Engineer: The target is a PrcB C-terminal domain-containing protein from Planctomycetota.

Target sequence: MLVGAVAIVGCQLDKPGPTTLPADAEELPILWQTSGTYSRLTKAVRLVIRDAGTLAQVPLCEVPVNFETEMVLLAGLGPTPRSDCGIIIQQAWKKNGRIWVLERQVYPGSQMSSGLRPASPWTVVVVPRSDLDVEGYSSSPPRGLLLPGSPPH

Starting nanobody, numbered sequentially: QVQLVESGGGLVQAGGSLRLSCAVSGRTLSIFAVGWFRQAPGKEREFVAGITWSGGTTYVADSAKGRFTISRDNAKNSVYLQMDSLKPEDTALYYCAALFLQNPRYITSDVAYNYWGQGTQVTVSS

Structure prediction before any mutation:
Amino acid sequence: MLVGAVAIVGCQLDKPGPTTLPADAEELPILWQTSGTYSRLTKAVRLVIRDAGTLAQVPLCEVPVNFETEMVLLAGLGPTPRSDCGIIIQQAWKKNGRIWVLERQVYPGSQMSSGLRPASPWTVVVVPRSDLDVEGYSSSPPRGLLLPGSPPH
Amino acid sequence: QVQLVESGGGLVQAGGSLRLSCAVSGRTLSIFAVGWFRQAPGKEREFVAGITWSGGTTYVADSAKGRFTISRDNAKNSVYLQMDSLKPEDTALYYCAALFLQNPRYITSDVAYNYWGQGTQVTVSS
């Protein structure tokens, strides 16, 4: 626990350190990732996106993806009371016929922690394409994911 | 697989200088922001210096400002930490780390970093 850190609902501070894949795991390399503090996401979401039509339904950012060889993983925390808590995807790997994802909640540092405002943090990654199930991730966006008035597809 | 290997550590007297190197392999350096972190025995790991993906912006912790300079050489796939005016309190295991996340807000946040070296020891005697 960091001395003097403000407690953040829904944000977990992890110890830093070397990351090692599980035994017999095949790394799914992260080719690109970005994140944001604010969004129109109304709820927590975990999506694996394999086509441009699905990506267009969740317009968080421009994503440099070629869906012939790549796919997108998207994680959103949904509404949070604090703007200094974020999420990233730190690693992904194939094991036992599935893709596994290591997510981390992150804190940008003391000068950035003064932003005690409501937020909806998210991250988007590009990884090599695979048809394997991604544990904890859905291929279809849920209804009502974005603020009212968003297109239904 | 991305690998980071630190070198250049050692024993030096207070007031001396060392230059640490971080050689990156497996992927081109140009896709990473790079940070240096250090950990002294019994203390938490702390940020020392960082450099953006383009190399246009650097960050240096207050404890090292004016004494440490970070630089990158994409052609050699390497990042350097020049440490001058060394003090005994700089004694630590120094790590380089690479960050994919395209968001400079997190350059000082060790949890955000994807790949880490094994570290190189710096010992500053009085």
């Amino acid at each position: 626990m960091l001395v003097g850190a403000v407690a953040i609902v829904g944000c977990q501070l992890d110890k830093p350190g070397p990351t090692t894949l599980p035994a017999d795991a095949e790394e799914l390399p992260i080719l690109w990732q970005t994140s944001g503090t604010y969004s129109r996401l109304t709820k927590a979401v975990r999506l694996v996106i394999r086509d441009a039509g699905t990506l267009a339904q969740v317009p968080l950012c421009e994503v440099p993806v070629n869906f012939e060889t790549e796919m997108v993983l998207l994680a959103g925390l949904g509404p949070t009371p604090r703007s200094d808590c974020g999420i990233i995807i730190q690693q992904a790997w194939k094991k036992n016929g599935r893709i596994w994802v290591l997510e981390r909640q992150v804190y940008p540092g003391s000068q950035m922690s003064s932003g005690l405002r409501p937020a909806s943090p998210w991250t988007v990654v590009v990884v090599p394409r695979s048809d394997l199930d991604v544990e904890g991730y859905s291929s279809s966006p849920p209804r009502g994911l974005l603020l009212p008035g968003s297109p239904p597809h | 697989q991305v690998q980071l290997v630190e070198s250049g550590g050692g024993l030096v007297q207070a007031g001396g200088s060392l230059r640490l190197s971080c050689a990156v392999s497996g992927r081109t350096l140009s896709i990473f922001a790079v940070g240096w972190f250090r950990q002294a025995p019994g203390k938490e790991r702390e940020f020392v210096a960082g450099i953006t993906w383009s190399g246009g912006t650097t960050y240096v912790a207050d404890s090292a400002k004016g004494r440490f300079t970070i630089s990158r050489d994409n052609a050699k796939n390497s990042v350097y930490l020049q440490m001058d005016s060394l003090k005994p309190e700089d004694t630590a295991l120094y790590y380089c780390a690479a960050l994919f996340l395209q968001n400079p807000r997190y350059i000082t946040s060790d949890v955000a970093y994807n790949y880490w070296g094994q570290g190189t020891q710096v010992t500053v005697s009085s």

Analyst: All structures and binding changes here are computed, not measured.

Engineer: The first round is F100M+V111N+N114L, in CDR3. F100 touches target I30, V111 meets target Q90, R104 and V106, and N114 hydrogen-bonds to target Q90's backbone. Does this weaken binding?

Analyst: No, predicted binding is far stronger, and this becomes the template. M100 adds a backbone bond to target Q33, N111 bonds to target Q105's backbone, and L114 rests against target Q90 and Q91. Any of them could be responsible.

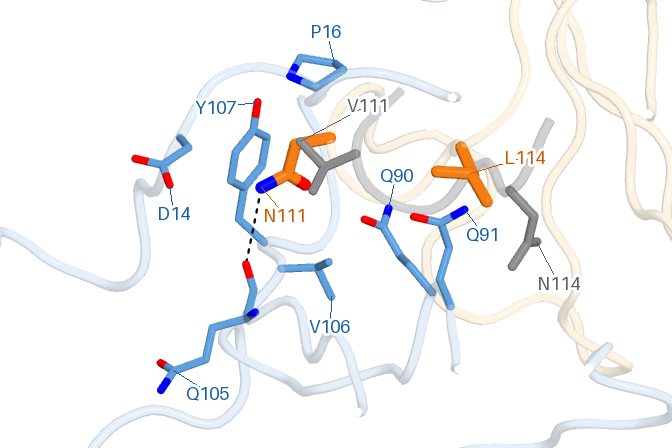
V111N+N114L near target Q90, Q91 and Q105, with old side chains gray, new ones orange and target residues blue. Only one of the repeated predictions is pictured each time, with dashes for its possible hydrogen bonds; the discussion ignores those that don't recur across predictions.

Engineer: L101, in CDR3, nestles against target Q33, T34 and I88. Does L101F hurt binding?

Analyst: Yes, badly, in the prediction. F101 loses target T34, and binder M100 loses its backbone bond. The ring is probably too bulky here.

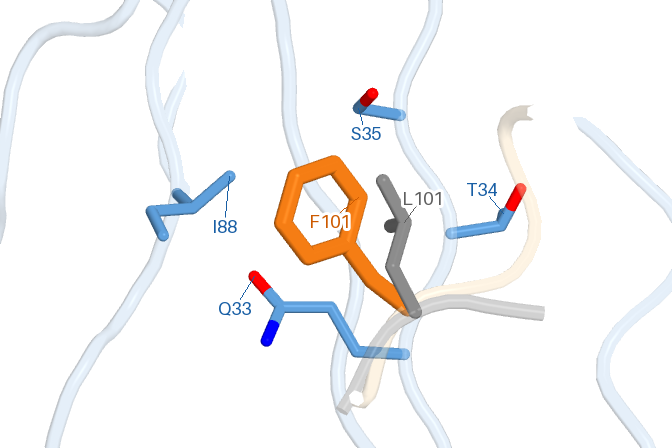
L101F beside target Q33, T34 and I88.

Engineer: R27, in CDR1, hydrogen-bonds to target I30's backbone. How would you rate R27M for affinity?

Analyst: Most likely strongly negative. M27 touches target P29 and L31, but the pose shifts. Methionine's side chain cannot donate the bond that probably anchored this loop.

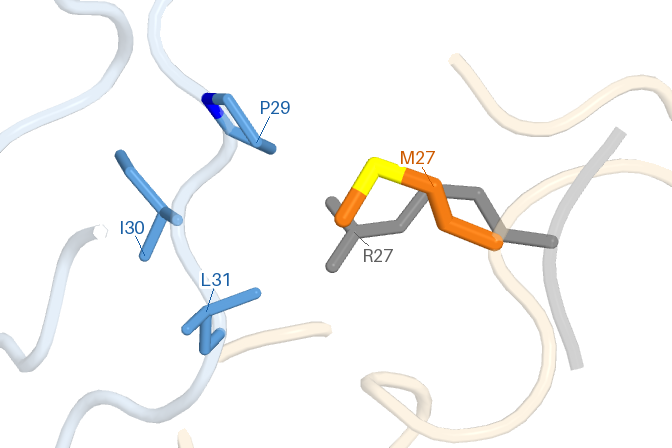
R27M beside target P29, I30 and L31.

Engineer: L101 meets target Q33, T34 and I88, while in the same loop R105 bonds to target T37, and S109 to the target's backbone at Y107 through G109. Should we expect improvement from L101R+R105M+S109G?

Analyst: No, expect a steep decline. The model cannot place this binder reliably, so contacts offer no explanation.

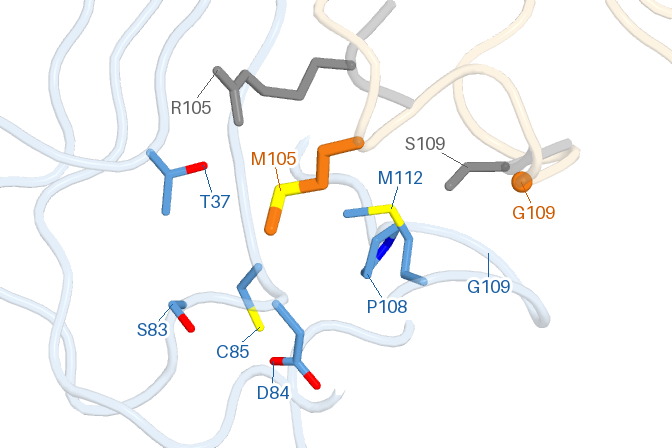
R105M+S109G overlaid on the template's pose, near target T37, S83 and P108.

Engineer: R105 lies along target S35 through T37, and N111 meets target Q90, Q105 and V106. Would R105L+N111V be an upgrade?

Analyst: No, a large predicted downgrade. The pose shifts, with L105 near target D84 and P108, and V111 touching target P16. Losing the side-chain bonds to target T37 and Q105 may contribute.

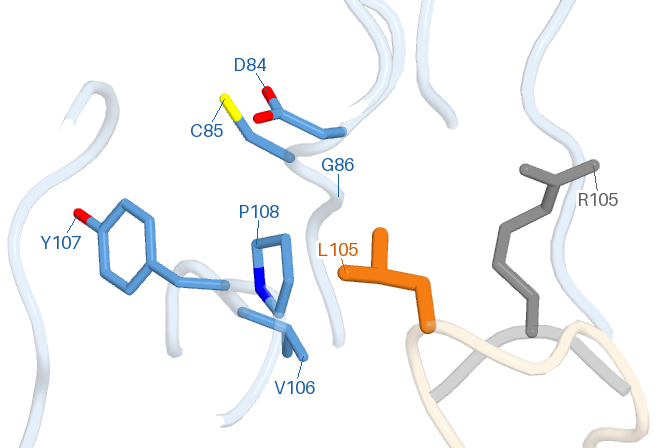
R105L near target D84, V106 and P108, with the old binder overlaid on the new pose.

Engineer: M100 touches target I30 and makes a backbone bond to target Q33. What's the effect of M100L?

Analyst: Positive, as predicted, making this the template. L100 keeps both contacts and adds target W32, so branching seems to fill this hydrophobic patch better.

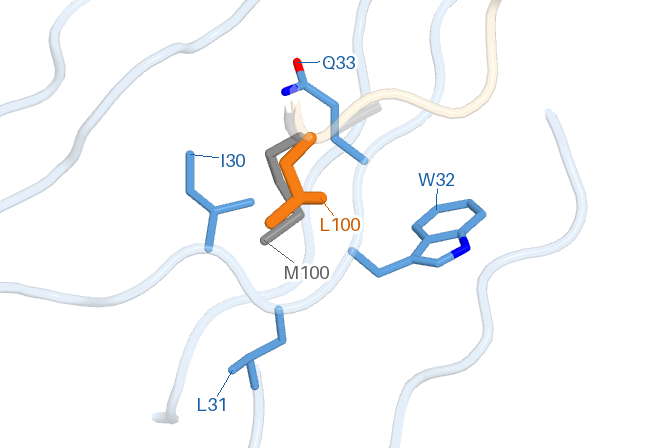
M100L beside target I30, W32 and Q33.

Engineer: N103, in CDR3, hydrogen-bonds to target S35's side chain and backbone. Does N103M make a weaker binder?

Analyst: Yes, far weaker in the model. M103 only grazes target T34 and S35. This polar spot apparently needs the amide's hydrogen bonds.

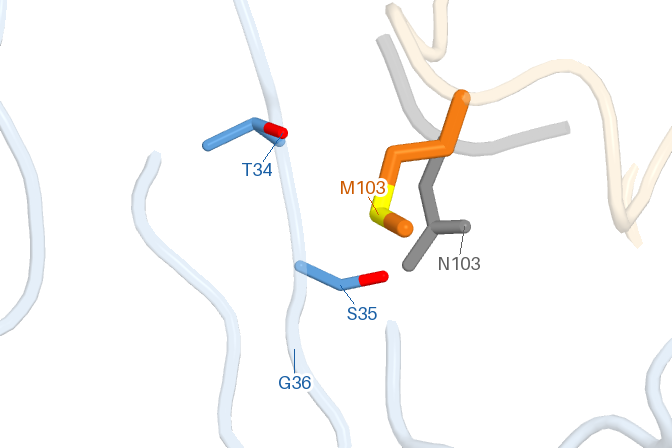
N103M beside target T34 and S35.

Engineer: L100 contacts target I30, W32 and Q33. T108, also in CDR3, bonds to the backbone of target G109 and S110 and touches target M112. Does L100I+T108S hurt?

Analyst: No, it is predicted to help, and becomes the template. I100 keeps the same partners, while S108 bonds to the backbone of target S110 and Q111. Binder F47 and Y59 now reach target Q111 too. That wider footprint may explain the gain, though neither substitution is isolated.

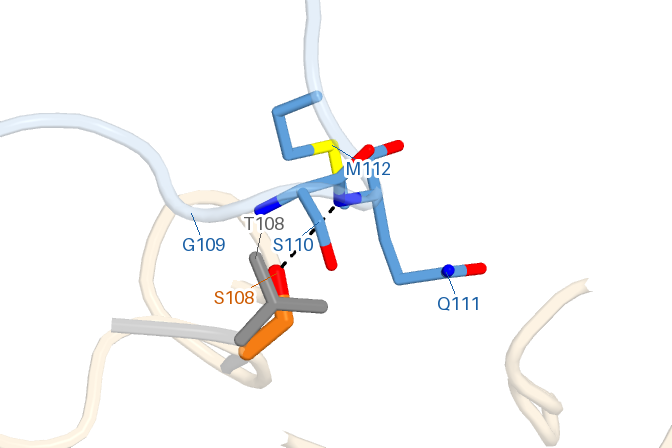
T108S beside target G109, S110, Q111 and M112.

Engineer: With S108 bonded to target S110 and Q111, is S108Y positive, negative or null?

Analyst: Negative, most likely. Y108 touches target Q111 without those bonds, and binder Y59 loses target Q111 and M112. Tyrosine's hydroxyl probably sits too far out.

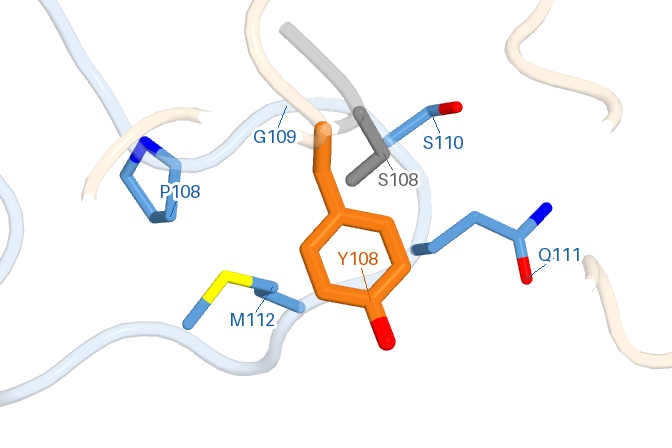
S108Y beside target S110, Q111 and M112.

Engineer: I100 sits against target I30 and W32, and N111 makes a backbone bond to target Q90. If we introduced I100L+N111D, should the binder improve?

Analyst: No, expect a large decline. The binder moves, with D111 forming a salt bridge to target R98. Leucine was tolerated at 100 earlier, so the new charge is the likelier cause.

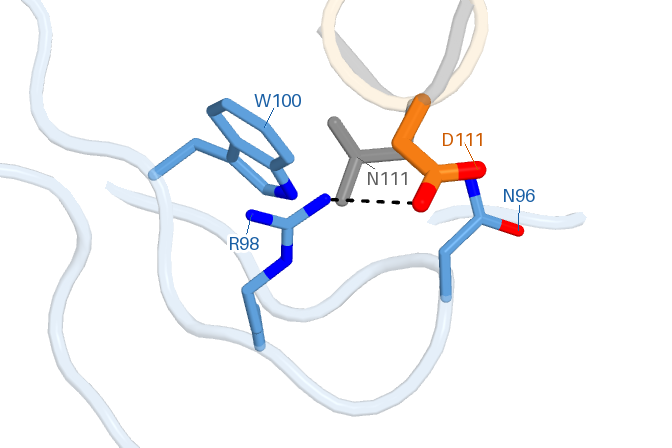
N111D near target R98 and W100, with the old binder overlaid on the new pose.

Engineer: L101 meets target Q33, T34 and I88, nearby P104 brushes target M112, and N111's backbone bonds to target Q90. Suppose we swapped in L101K+P104S+N111G. An upgrade?

Analyst: No, a major predicted downgrade. S104 and G111 keep those contacts, but K101 trades target T34 and I88 for W32, and binder I100 and Q102 lose their backbone bonds to target Q33. Lysine may disrupt that pairing, though added loop flexibility could also matter.

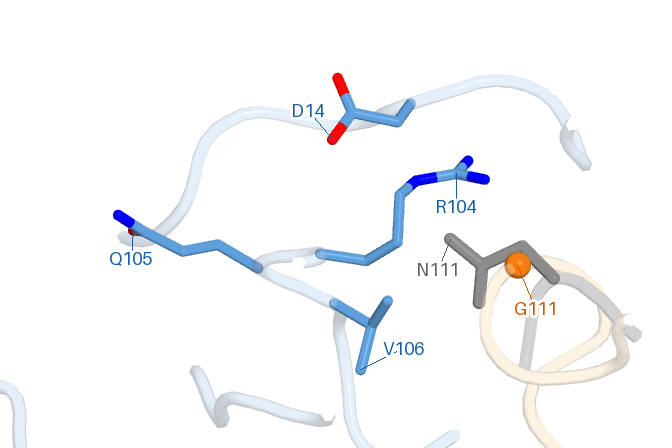
N111G near target R104, Q105 and V106.

Engineer: S108 bonds to the backbone of target S110 and Q111. What's the verdict on S108A?

Analyst: Negative, by prediction. A108 hardly reaches target G109, and binder F47 and Y59 lose target Q111. Smallness alone seems insufficient without the hydroxyl.

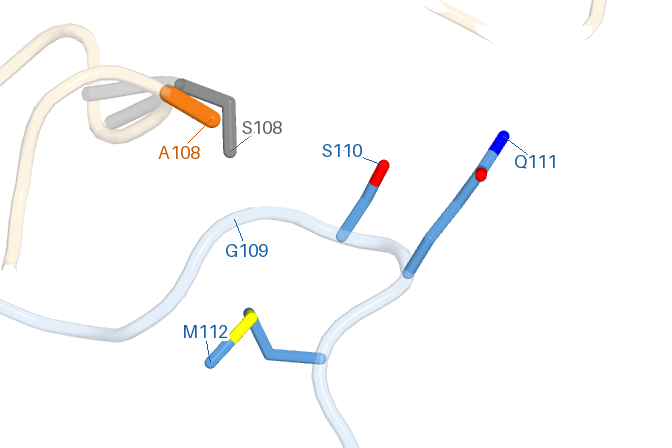
S108A beside target G109, S110 and Q111.

Engineer: N103 bonds to target S35, and S109 to target Y107's backbone. Does N103Y+S109V weaken the binder?

Analyst: Yes, predicted binding is much weaker. Y103 only skims target T34, and V109 leans on target Y107 and P108. Both lose their hydrogen bonds, so either could be responsible.

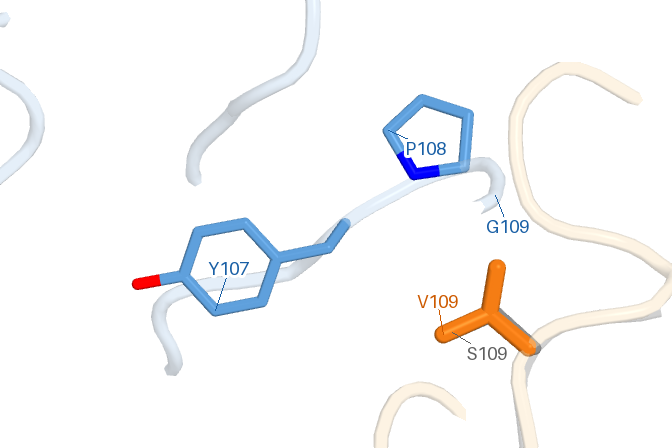
S109V beside target Y107 and P108.

Engineer: Does S109E hurt, given S109's bond to target Y107?

Analyst: Yes, it hurts predicted binding. E109 lies against target V106 and Y107 without that bond, probably because a carboxylate cannot donate to a backbone carbonyl.

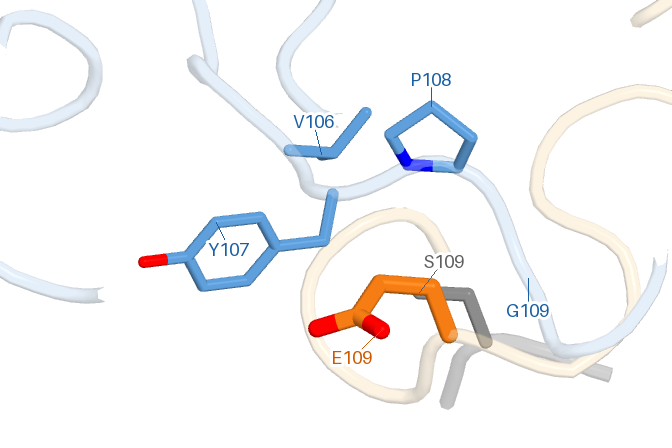
S109E beside target V106 and Y107.

Engineer: S108 bonds to target S110 and Q111, and L114 touches target Q91. How does S108T+L114Q rate?

Analyst: Very negative, most likely. The pose shifts, T108 has no stable partner, and Q114 meets target I88 and Q90. Earlier templates tolerated T108, which casts suspicion on the glutamine without proving it.

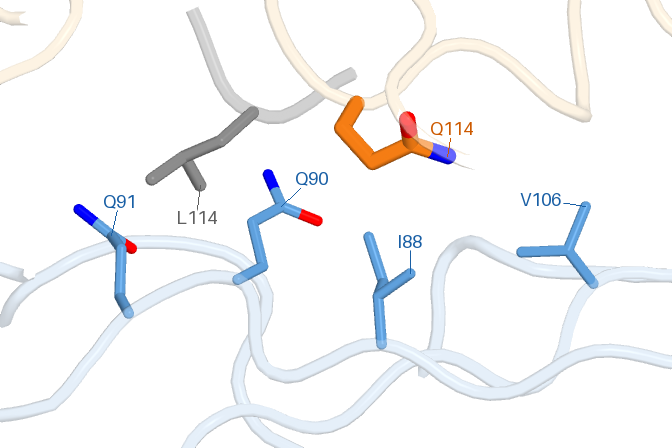
L114Q near target I88, Q90 and Q91.

Engineer: S109 bonds to target Y107, and L114 rests on target Q91. Should S109L+L114Q bring improvement?

Analyst: No, expect a sharp decline. The binder takes a different pose, with L109 against target P108 and Q114 against target I88. The lost hydroxyl, the lost leucine or both may be responsible.

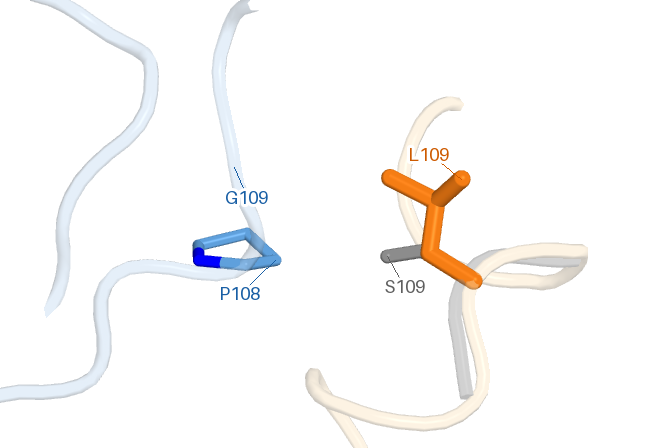
S109L near target P108 and G109, with the old binder overlaid on the new pose.

Engineer: Which design is best overall?

Analyst: The template from round eight, carrying F100I+T108S+V111N+N114L. It has a confidently modelled interface and is predicted to bind far better than the start.

Its sequence: QVQLVESGGGLVQAGGSLRLSCAVSGRTLSIFAVGWFRQAPGKEREFVAGITWSGGTTYVADSAKGRFTISRDNAKNSVYLQMDSLKPEDTALYYCAALILQNPRYISSDNAYLYWGQGTQVTVSS

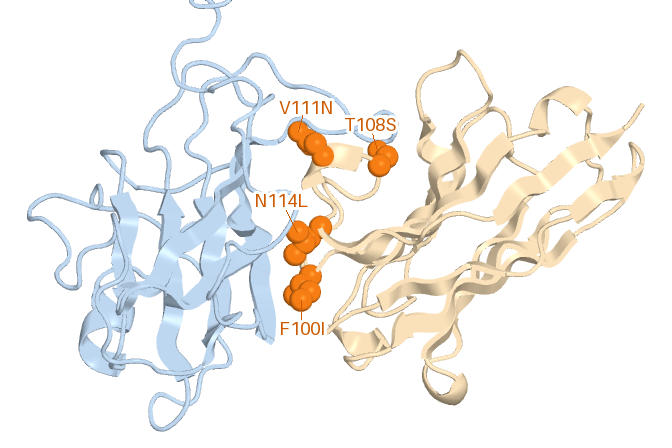
The final complex, with the target pale blue, the binder pale orange and changed side chains as orange spheres.

Engineer: What does this target want from a binder?

Analyst: The predictions favor a CDR3 that pairs its backbone with target Q33 and Q90 and carries branched aliphatic side chains: isoleucine or leucine at 100 against target I30 and W32, and leucine at 101 against target I88. Binder Y106 also covers target I88 and V106 through P108. N111 and L114 are favored too, though never tested alone.

Around these, the predictions favor hydrogen-bond donors: binder R27 for target I30, N103 for target S35, and serines at 108 and 109 for the target's Y107 to Q111 loop. R105 seems worth keeping, on evidence from combined substitutions only. Avoid rings at 101 and 108 and nonpolar replacements for those donors, and be wary of charge at 101, 109 and 111.